# Minibinder variants against a Mycobacteriaceae DUF222 domain-containing protein

Target sequence: MAADRFCSNVCSIRWWRGVFLSSEQARQRIGAALDAIDAAHDVLRRTSSDLVGTGFRIDVAERLETQDRTNRGLMYRFFGEIADPPDEAGSLPVARSMLWARLRVSPGELRRRFALAARIRPRRSLTGPPLDPELPALAAAVAAGGG

Starting binder: MDAYDEAIIIIDEGLEAFDDLRRERYGPDADLDVLTEEDEEDDDAAFRDIDERVAEILERMAA

Computed backbone of the complex, before any changes:
């Protein structure tokens, strides 16, 4: 019942859709955002930059650097959620092996991402707002780099 | 580039050092995903050291 009750309460909280997105709405919104980014990357990949000038190329490089930092912050956020899911799916060893197989990054890199993600995410409290991260300066640096 | 970028570099260098320590302790073919309790305590201490260095950088920016 706890899972059903939480699911029931979330589903019964259709009343809260204007304040809190349903799981389907959230997945659709995140997926659509990623699709739009993919489409924009496609445009950049296909657009000649032979005639745009060095000043513009520098501007592009600066913007791409900022986007890389934003992507890194998002990656740590999702790694933290995979390791400690707020929606009660539970973290399982299978998730780690799926990431290894699908991301094609080294096991050491995966370990480092999980280790940092765990230490920079807000900690859950039993009764109140989230607690500060274990490593608040690192959390701030990662968040600021993202954006 | 600003102090946040400098902090990120410190973080990346510190994280890479963790793998170097494990390879030195357990050999070049060690499974870096399998950590003992001692390894986890070493990681925690190293992370706190890195956090203090980053905090100093961020405080310098705010001043």
């Amino acid at each position: 019942m706890a899972a059903d009750r939480f699911c029931s309460n979330v589903c019964s909280i259709r009343w809260w859709r204007g304040v809190f997105l349903s799981s389907e709405q959230a997945r659709q919104r995140i997926g659509a955002a990623l699709d739009a980014i993919d489409a924009a990357h496609d445009v950049l990949r296909r657009t000649s930059s032979d005639l745009v000038g060095t000043g513009f190329r520098i501007d592009v490089a600066e913007r791409l650097e900022t986007q890389d930092r934003t992507n890194r912050g998002l990656m740590y956020r999702f790694f933290g959620e995979i390791a400690d899911p707020p929606d009660e799916a539970g973290s399982l060893p299978v998730a780690r092996s799926m990431l290894w197989a699908r991301l094609r990054v080294s096991p050491g890199e995966l370990r480092r991402r999980f280790a940092l993600a765990a230490r920079i995410r807000p900690r859950r409290s039993l009764t109140g707002p989230p607690l500060d991260p274990e490593l608040p300066a690192l959390a701030a640096a990662v968040a600021a780099g993202g954006g | 580039m600003d102090a946040y970028d400098e902090a990120i570099i410190i973080i990346d260098e510190g994280l890479e050092a963790f793998d170097d320590l494990r390879r030195e302790r357990y050999g070049p073919d060690a499974d870096l995903d399998v950590l003992t309790e001692e390894d986890e305590e070493d990681d925690d201490a190293a992370f706190r050291d890195i956090d203090e260095r980053v905090a100093e950088i961020l405080e310098r920016m705010a001043a």

All structures and binding effects here are computed, and none has been checked by experiment.

## The helical face and connecting loop

F47D replaces a phenylalanine in binder helix 2 that rests against target A115, L116, R119 and L135. Computed against the starting binder, which is the initial working design, it is negative for binding. No reliable binding mode emerges, probably because a short, charged side chain cannot cover this largely nonpolar patch.

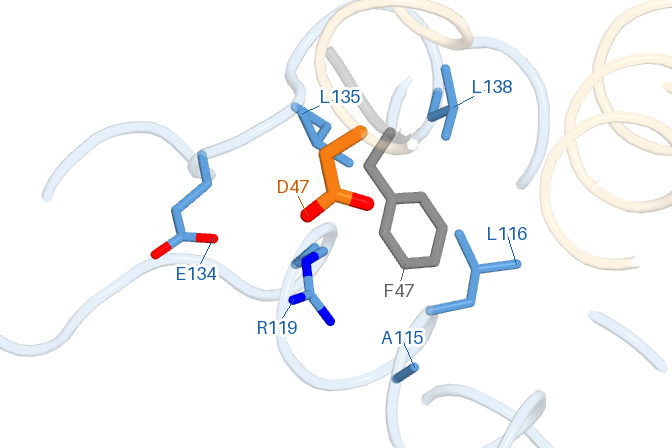
F47D overlaid on the earlier pose, with the old side chain gray, the new one orange, and target residues including A115, L116, R119 and L135 blue. Dashes in these pictures mark polar contacts in a single prediction; the text goes by what most predictions agree on, which may be fewer bonds.

L32F changes a binder loop residue that touches target G108 and hydrogen-bonds through its backbone to target R111. Its predicted effect on binding is essentially null, so L32 stays. The ring lies against target P107 and G108 without the hydrogen bond, perhaps an even trade.

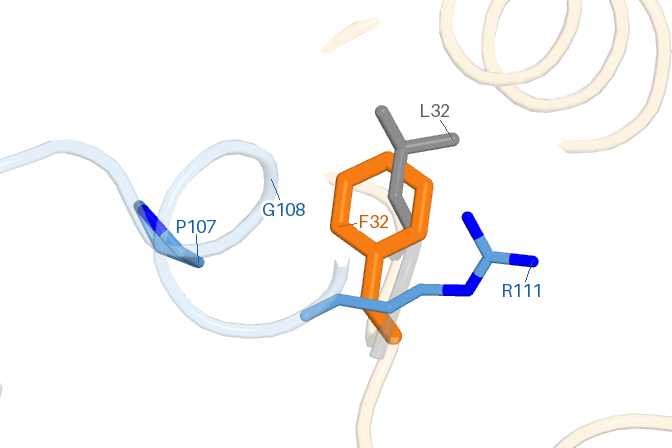
L32F beside target P107, G108 and R111.

D51F alters a helix 2 aspartate that contacts target L135, A137 and L138 and hydrogen-bonds to the backbone of A137 and L138. Predicted affinity after D51F: reduced, and D51 stays. The binder's placement becomes uncertain. A carboxylate can accept hydrogen bonds from exposed amides at the start of a target helix, and a ring cannot, which likely explains the loss.

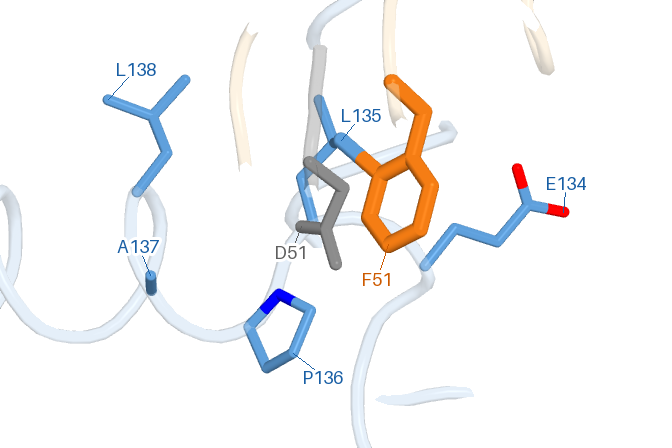
D51F with target residues E134 through L138.

I11Q mutates a binder helix 1 residue that leans on target L138. Taken alone, this variant is expected to bind less tightly than the working design and is set aside. It has no dependable docked position, suggesting that a polar amide is a poor partner for that leucine.

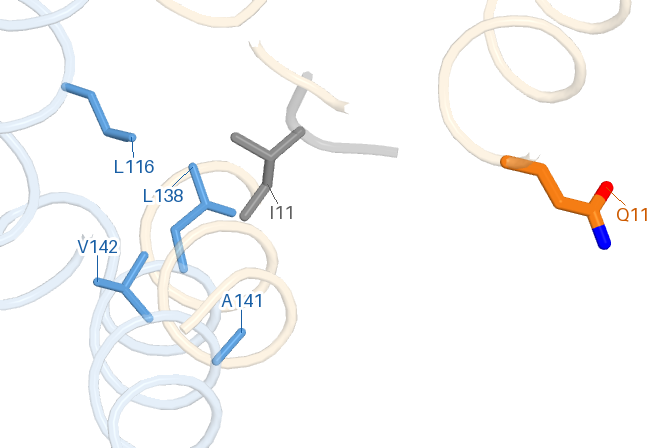
I11Q overlaid on the earlier pose, near target L116, L138, A141 and V142.

D51M puts methionine in place of the aspartate bonded to the target backbone at A137 and L138. Introduced into this binder, it is a predicted setback and is dropped. The complex is poorly defined; flexibility apparently cannot make up for the missing carboxylate.

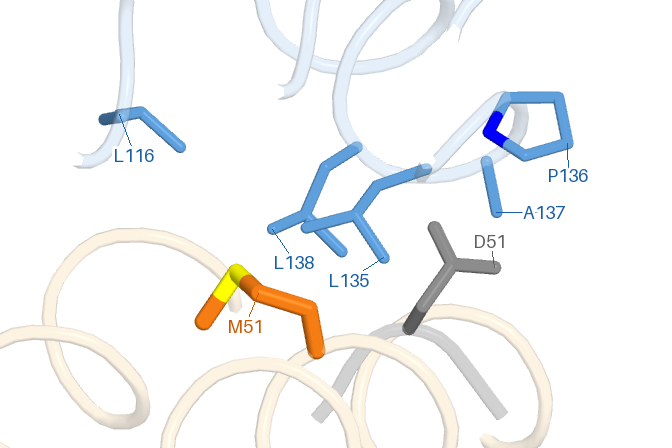
D51M overlaid on the earlier pose, near target L135, A137 and L138.

F47I swaps the ring lying on target A115, L116, R119 and L135 for a branched aliphatic group. In the model, it renders the binder less sticky, and F47 stays. No convincing arrangement is found, so hydrophobicity alone seems insufficient here.

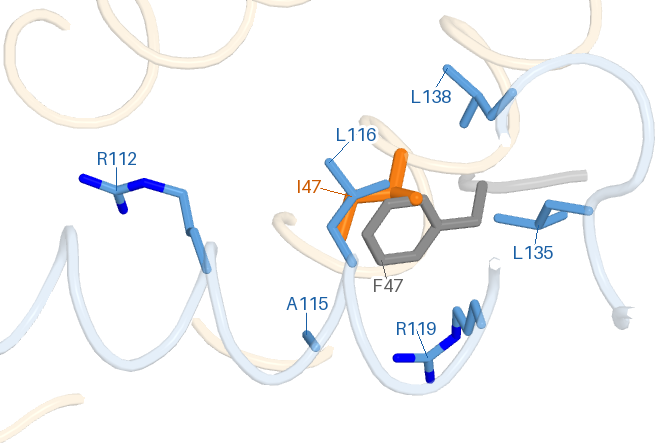
F47I among target A115, L116, R119 and L135.

E40V changes a helix 2 glutamate with no persistent target contact. Computed against the working design, it is about flat for binding and is not kept. Valine also stays clear of the target. The salt bridge from binder D33 to target R96 disappears, seemingly at little cost.

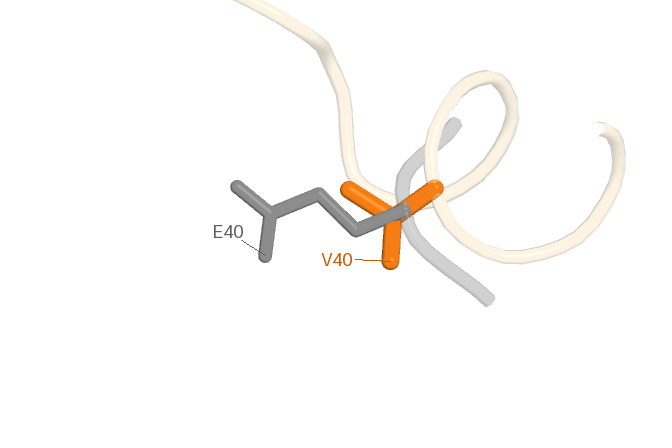
E40V, with no target residue near enough to draw.

D51L places leucine where aspartate meets target L135, A137 and L138. Its modeled effect on binding is unfavorable, and D51 stays. The binder again lacks a clear placement. Leucine branches much as aspartate does, which points to lost hydrogen bonding as the problem it shares with phenylalanine and methionine.

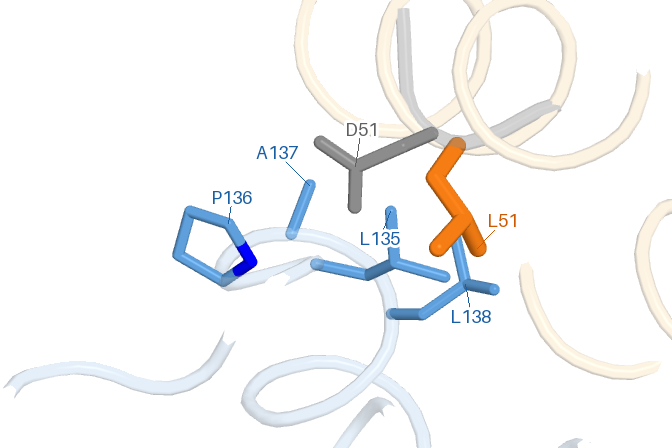
D51L overlaid on the earlier pose, beside target L135 through L138.

## The amino terminus and interface edges

Y4N/D44E changes a helix 1 tyrosine resting on target A141 and A144, and a helix 2 aspartate paired with target R119. Predicted affinity after both mutations: improved, making this the working design.

N4 hydrogen-bonds to the backbone of target R69, while E44 keeps the R119 salt bridge despite lying near the like charge of target E134. The binder shifts: its A3 meets target A141, its I8 leaves target V142 for R72 and Y76, and its D51 loses packing against target L138. The new seating may underlie the gain, but neither mutation can be credited alone.

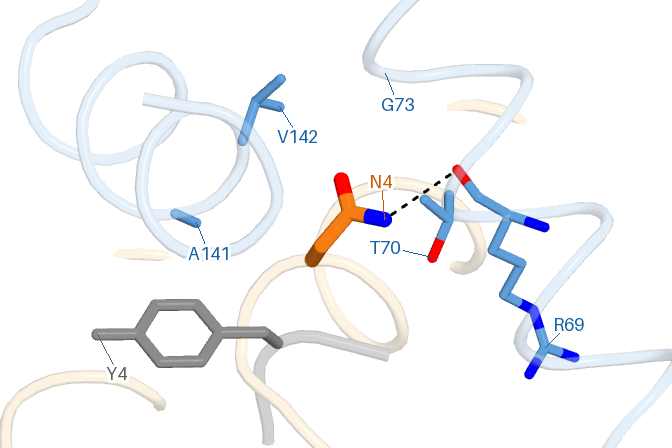
Y4N near target R69, A141 and V142, with the old binder overlaid on the new pose.

D2S replaces an aspartate near the binder's amino terminus that has no lasting target contact. Taken alone, this variant is predicted to bind more tightly than the working design and is carried forward. Serine makes no lasting contact either, so the contacts do not explain the gain.

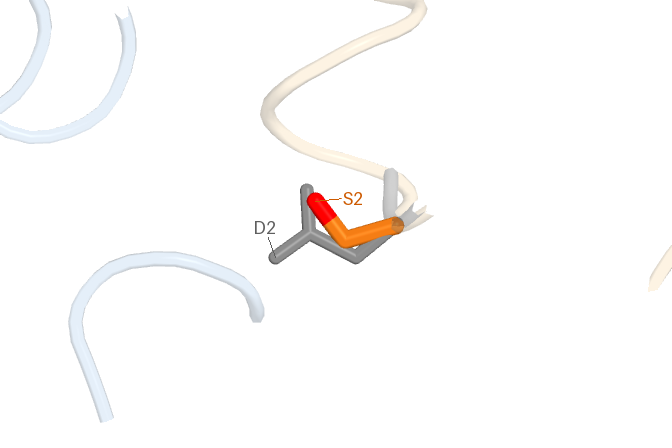
D2S, with no target residue close enough to show.

N4S/L32V alters binder N4, which bonds to the backbone of target R69 and touches target G145, and binder L32, whose backbone bonds to target R111. Introduced together, they are a large predicted setback and are discarded. No trustworthy complex results. Serine may be too short to reach, or valine may strain the loop; the two effects cannot be separated.

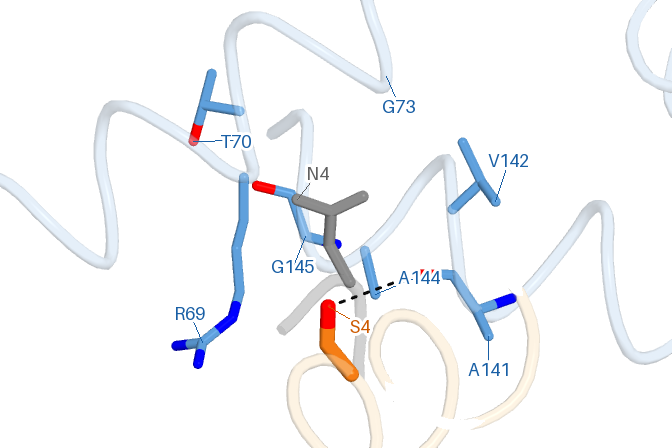
N4S with target R69, A141 and G145 among its neighbors.

D33F replaces a binder loop aspartate that forms a salt bridge with target R96 and touches target P107. In the model, it renders the binder far less sticky, and D33 stays. The ring contacts both residues, but binder N4 switches its hydrogen bond from target R69 to V142, and binder D5 loses hold of target T66. Since E40V loses the same salt bridge harmlessly, the ring's bulk and these distant changes may matter more than charge.

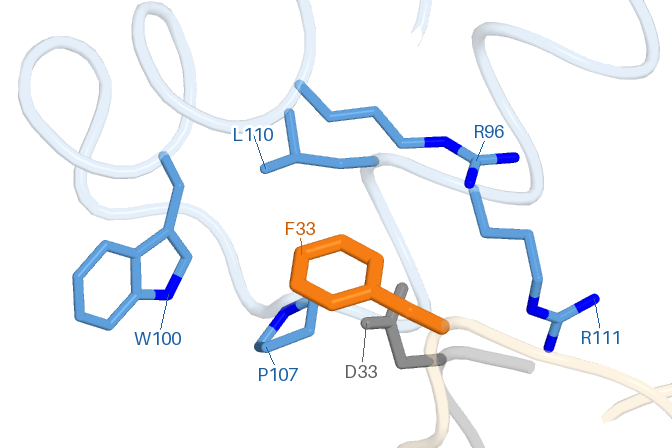
D33F near target R96, W100 and P107.

## The far end of helix 2

I57M changes a binder residue with no regular target partner. Computed against the working design, it is positive for binding and is kept. Methionine just grazes target A141. Binder D33 gains a hydrogen bond to the backbone of target G108, while binder D31 loses its bonds to target S106 and G108, and binder D5 its salt bridge to target R69. Longer reach may help, but these mixed changes give no clear explanation.

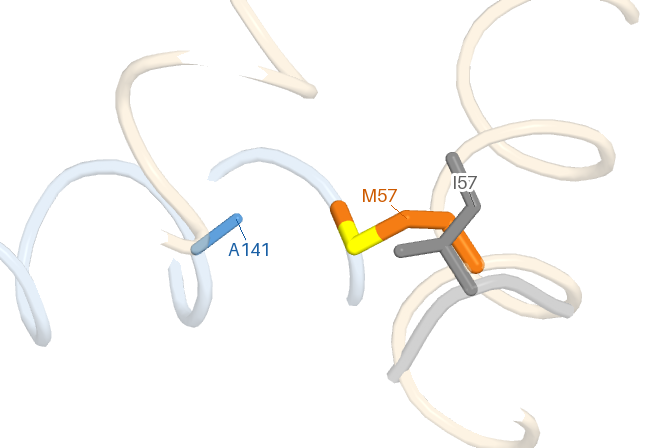
I57M beside target A141.

V54T introduces a hydroxyl where binder valine sits against target A137 and L138. Its predicted effect on binding is roughly null, so V54 stays. Threonine retains these contacts, probably because its shape is similar, and binder I50 now reaches target L138.

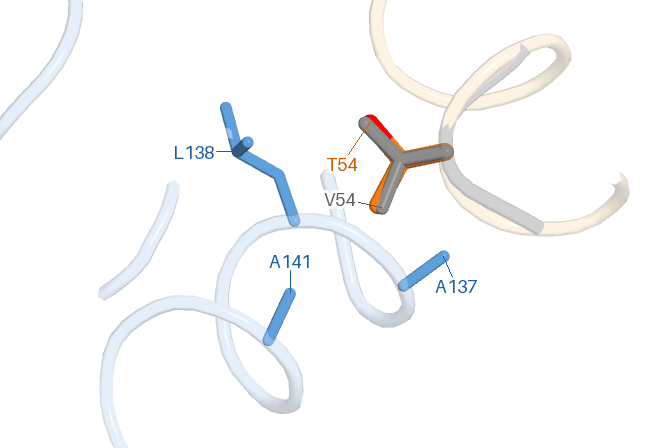
V54T with target A137, L138 and A141.

## Positions facing the target's arginines

F18L shrinks a helix 1 side chain that only brushes target R112. Predicted affinity after F18L: improved, and the mutation joins the working design. Leucine touches R112 just as lightly. In the binder loop, D31 regains its hydrogen bonds to target S106 and G108, the L32 backbone bonds to target R111, and D33 gives up its bond to G108. The benefit may therefore be indirect, through how the loop settles.

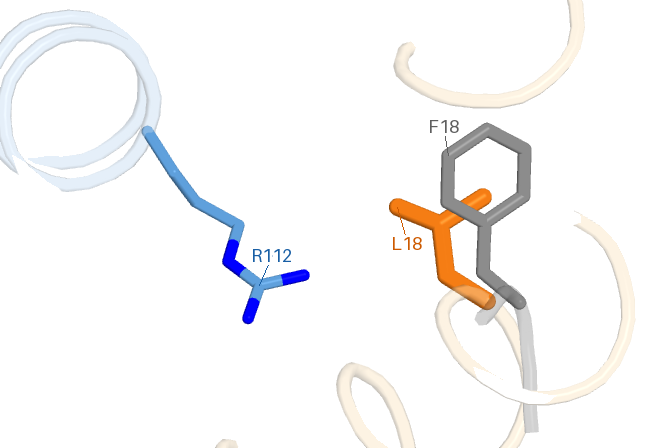
F18L next to target R112.

F47L substitutes leucine for the ring spanning target A115, L116, R119 and L135. Taken alone, this variant is expected to bind less tightly than the working design and is dropped. Leucine reaches only R119. With the aspartate and isoleucine results, this suggests that the patch needs the breadth of an aromatic ring.

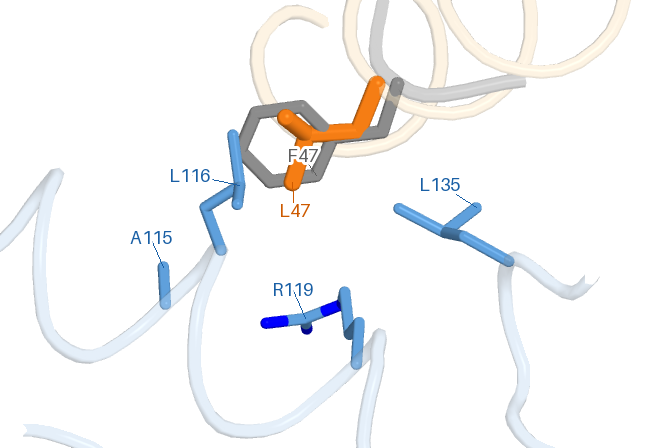
F47L facing target A115, L116, R119 and L135.

D12V replaces the helix 1 aspartate that forms a salt bridge with target R72. Introduced into this binder, it is a predicted setback, and D12 stays. Valine makes only glancing contact with R72, so the lost charge pairing is the likely cause.

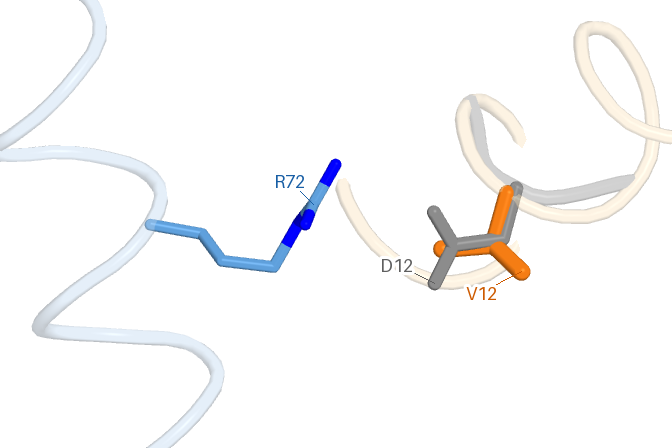
D12V beside target R72.

## The whole interface

The best design carries D2S/Y4N/F18L/D44E/I57M. It is predicted to bind far better than the starting binder, and its interface is modeled with confidence.

Final binder: MSANDEAIIIIDEGLEALDDLRRERYGPDADLDVLTEEDEEDDEAAFRDIDERVAEMLERMAA

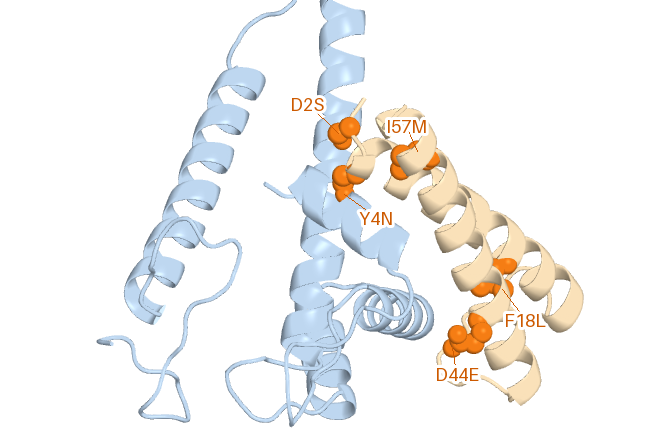
The final complex, with the target pale blue, the binder pale orange, and side chains that differ from the start as orange spheres.

The predictions favor a nonpolar center with precisely placed acids around it. Binder position 47 prefers phenylalanine over target A115, L116, R119 and L135, and position 11 prefers a hydrophobic side chain against target L138. Aspartate is favored at 51, for the target backbone at A137 and L138, and at 12, for target R72. Binder D19, D43 and E44 pair with target R112, R111 and R119, respectively, though their individual contributions are untested.

At the binder's edges, the models favor N4 together with E44, along with S2, L18 and M57, which have little or no direct target contact. L32F, E40V and V54T are tolerated without predicted gain. The changes to avoid are smaller side chains at 47, nonpolar replacements for D12 or D51, a polar amide at 11, a bulky ring at 33, and the N4S/L32V combination.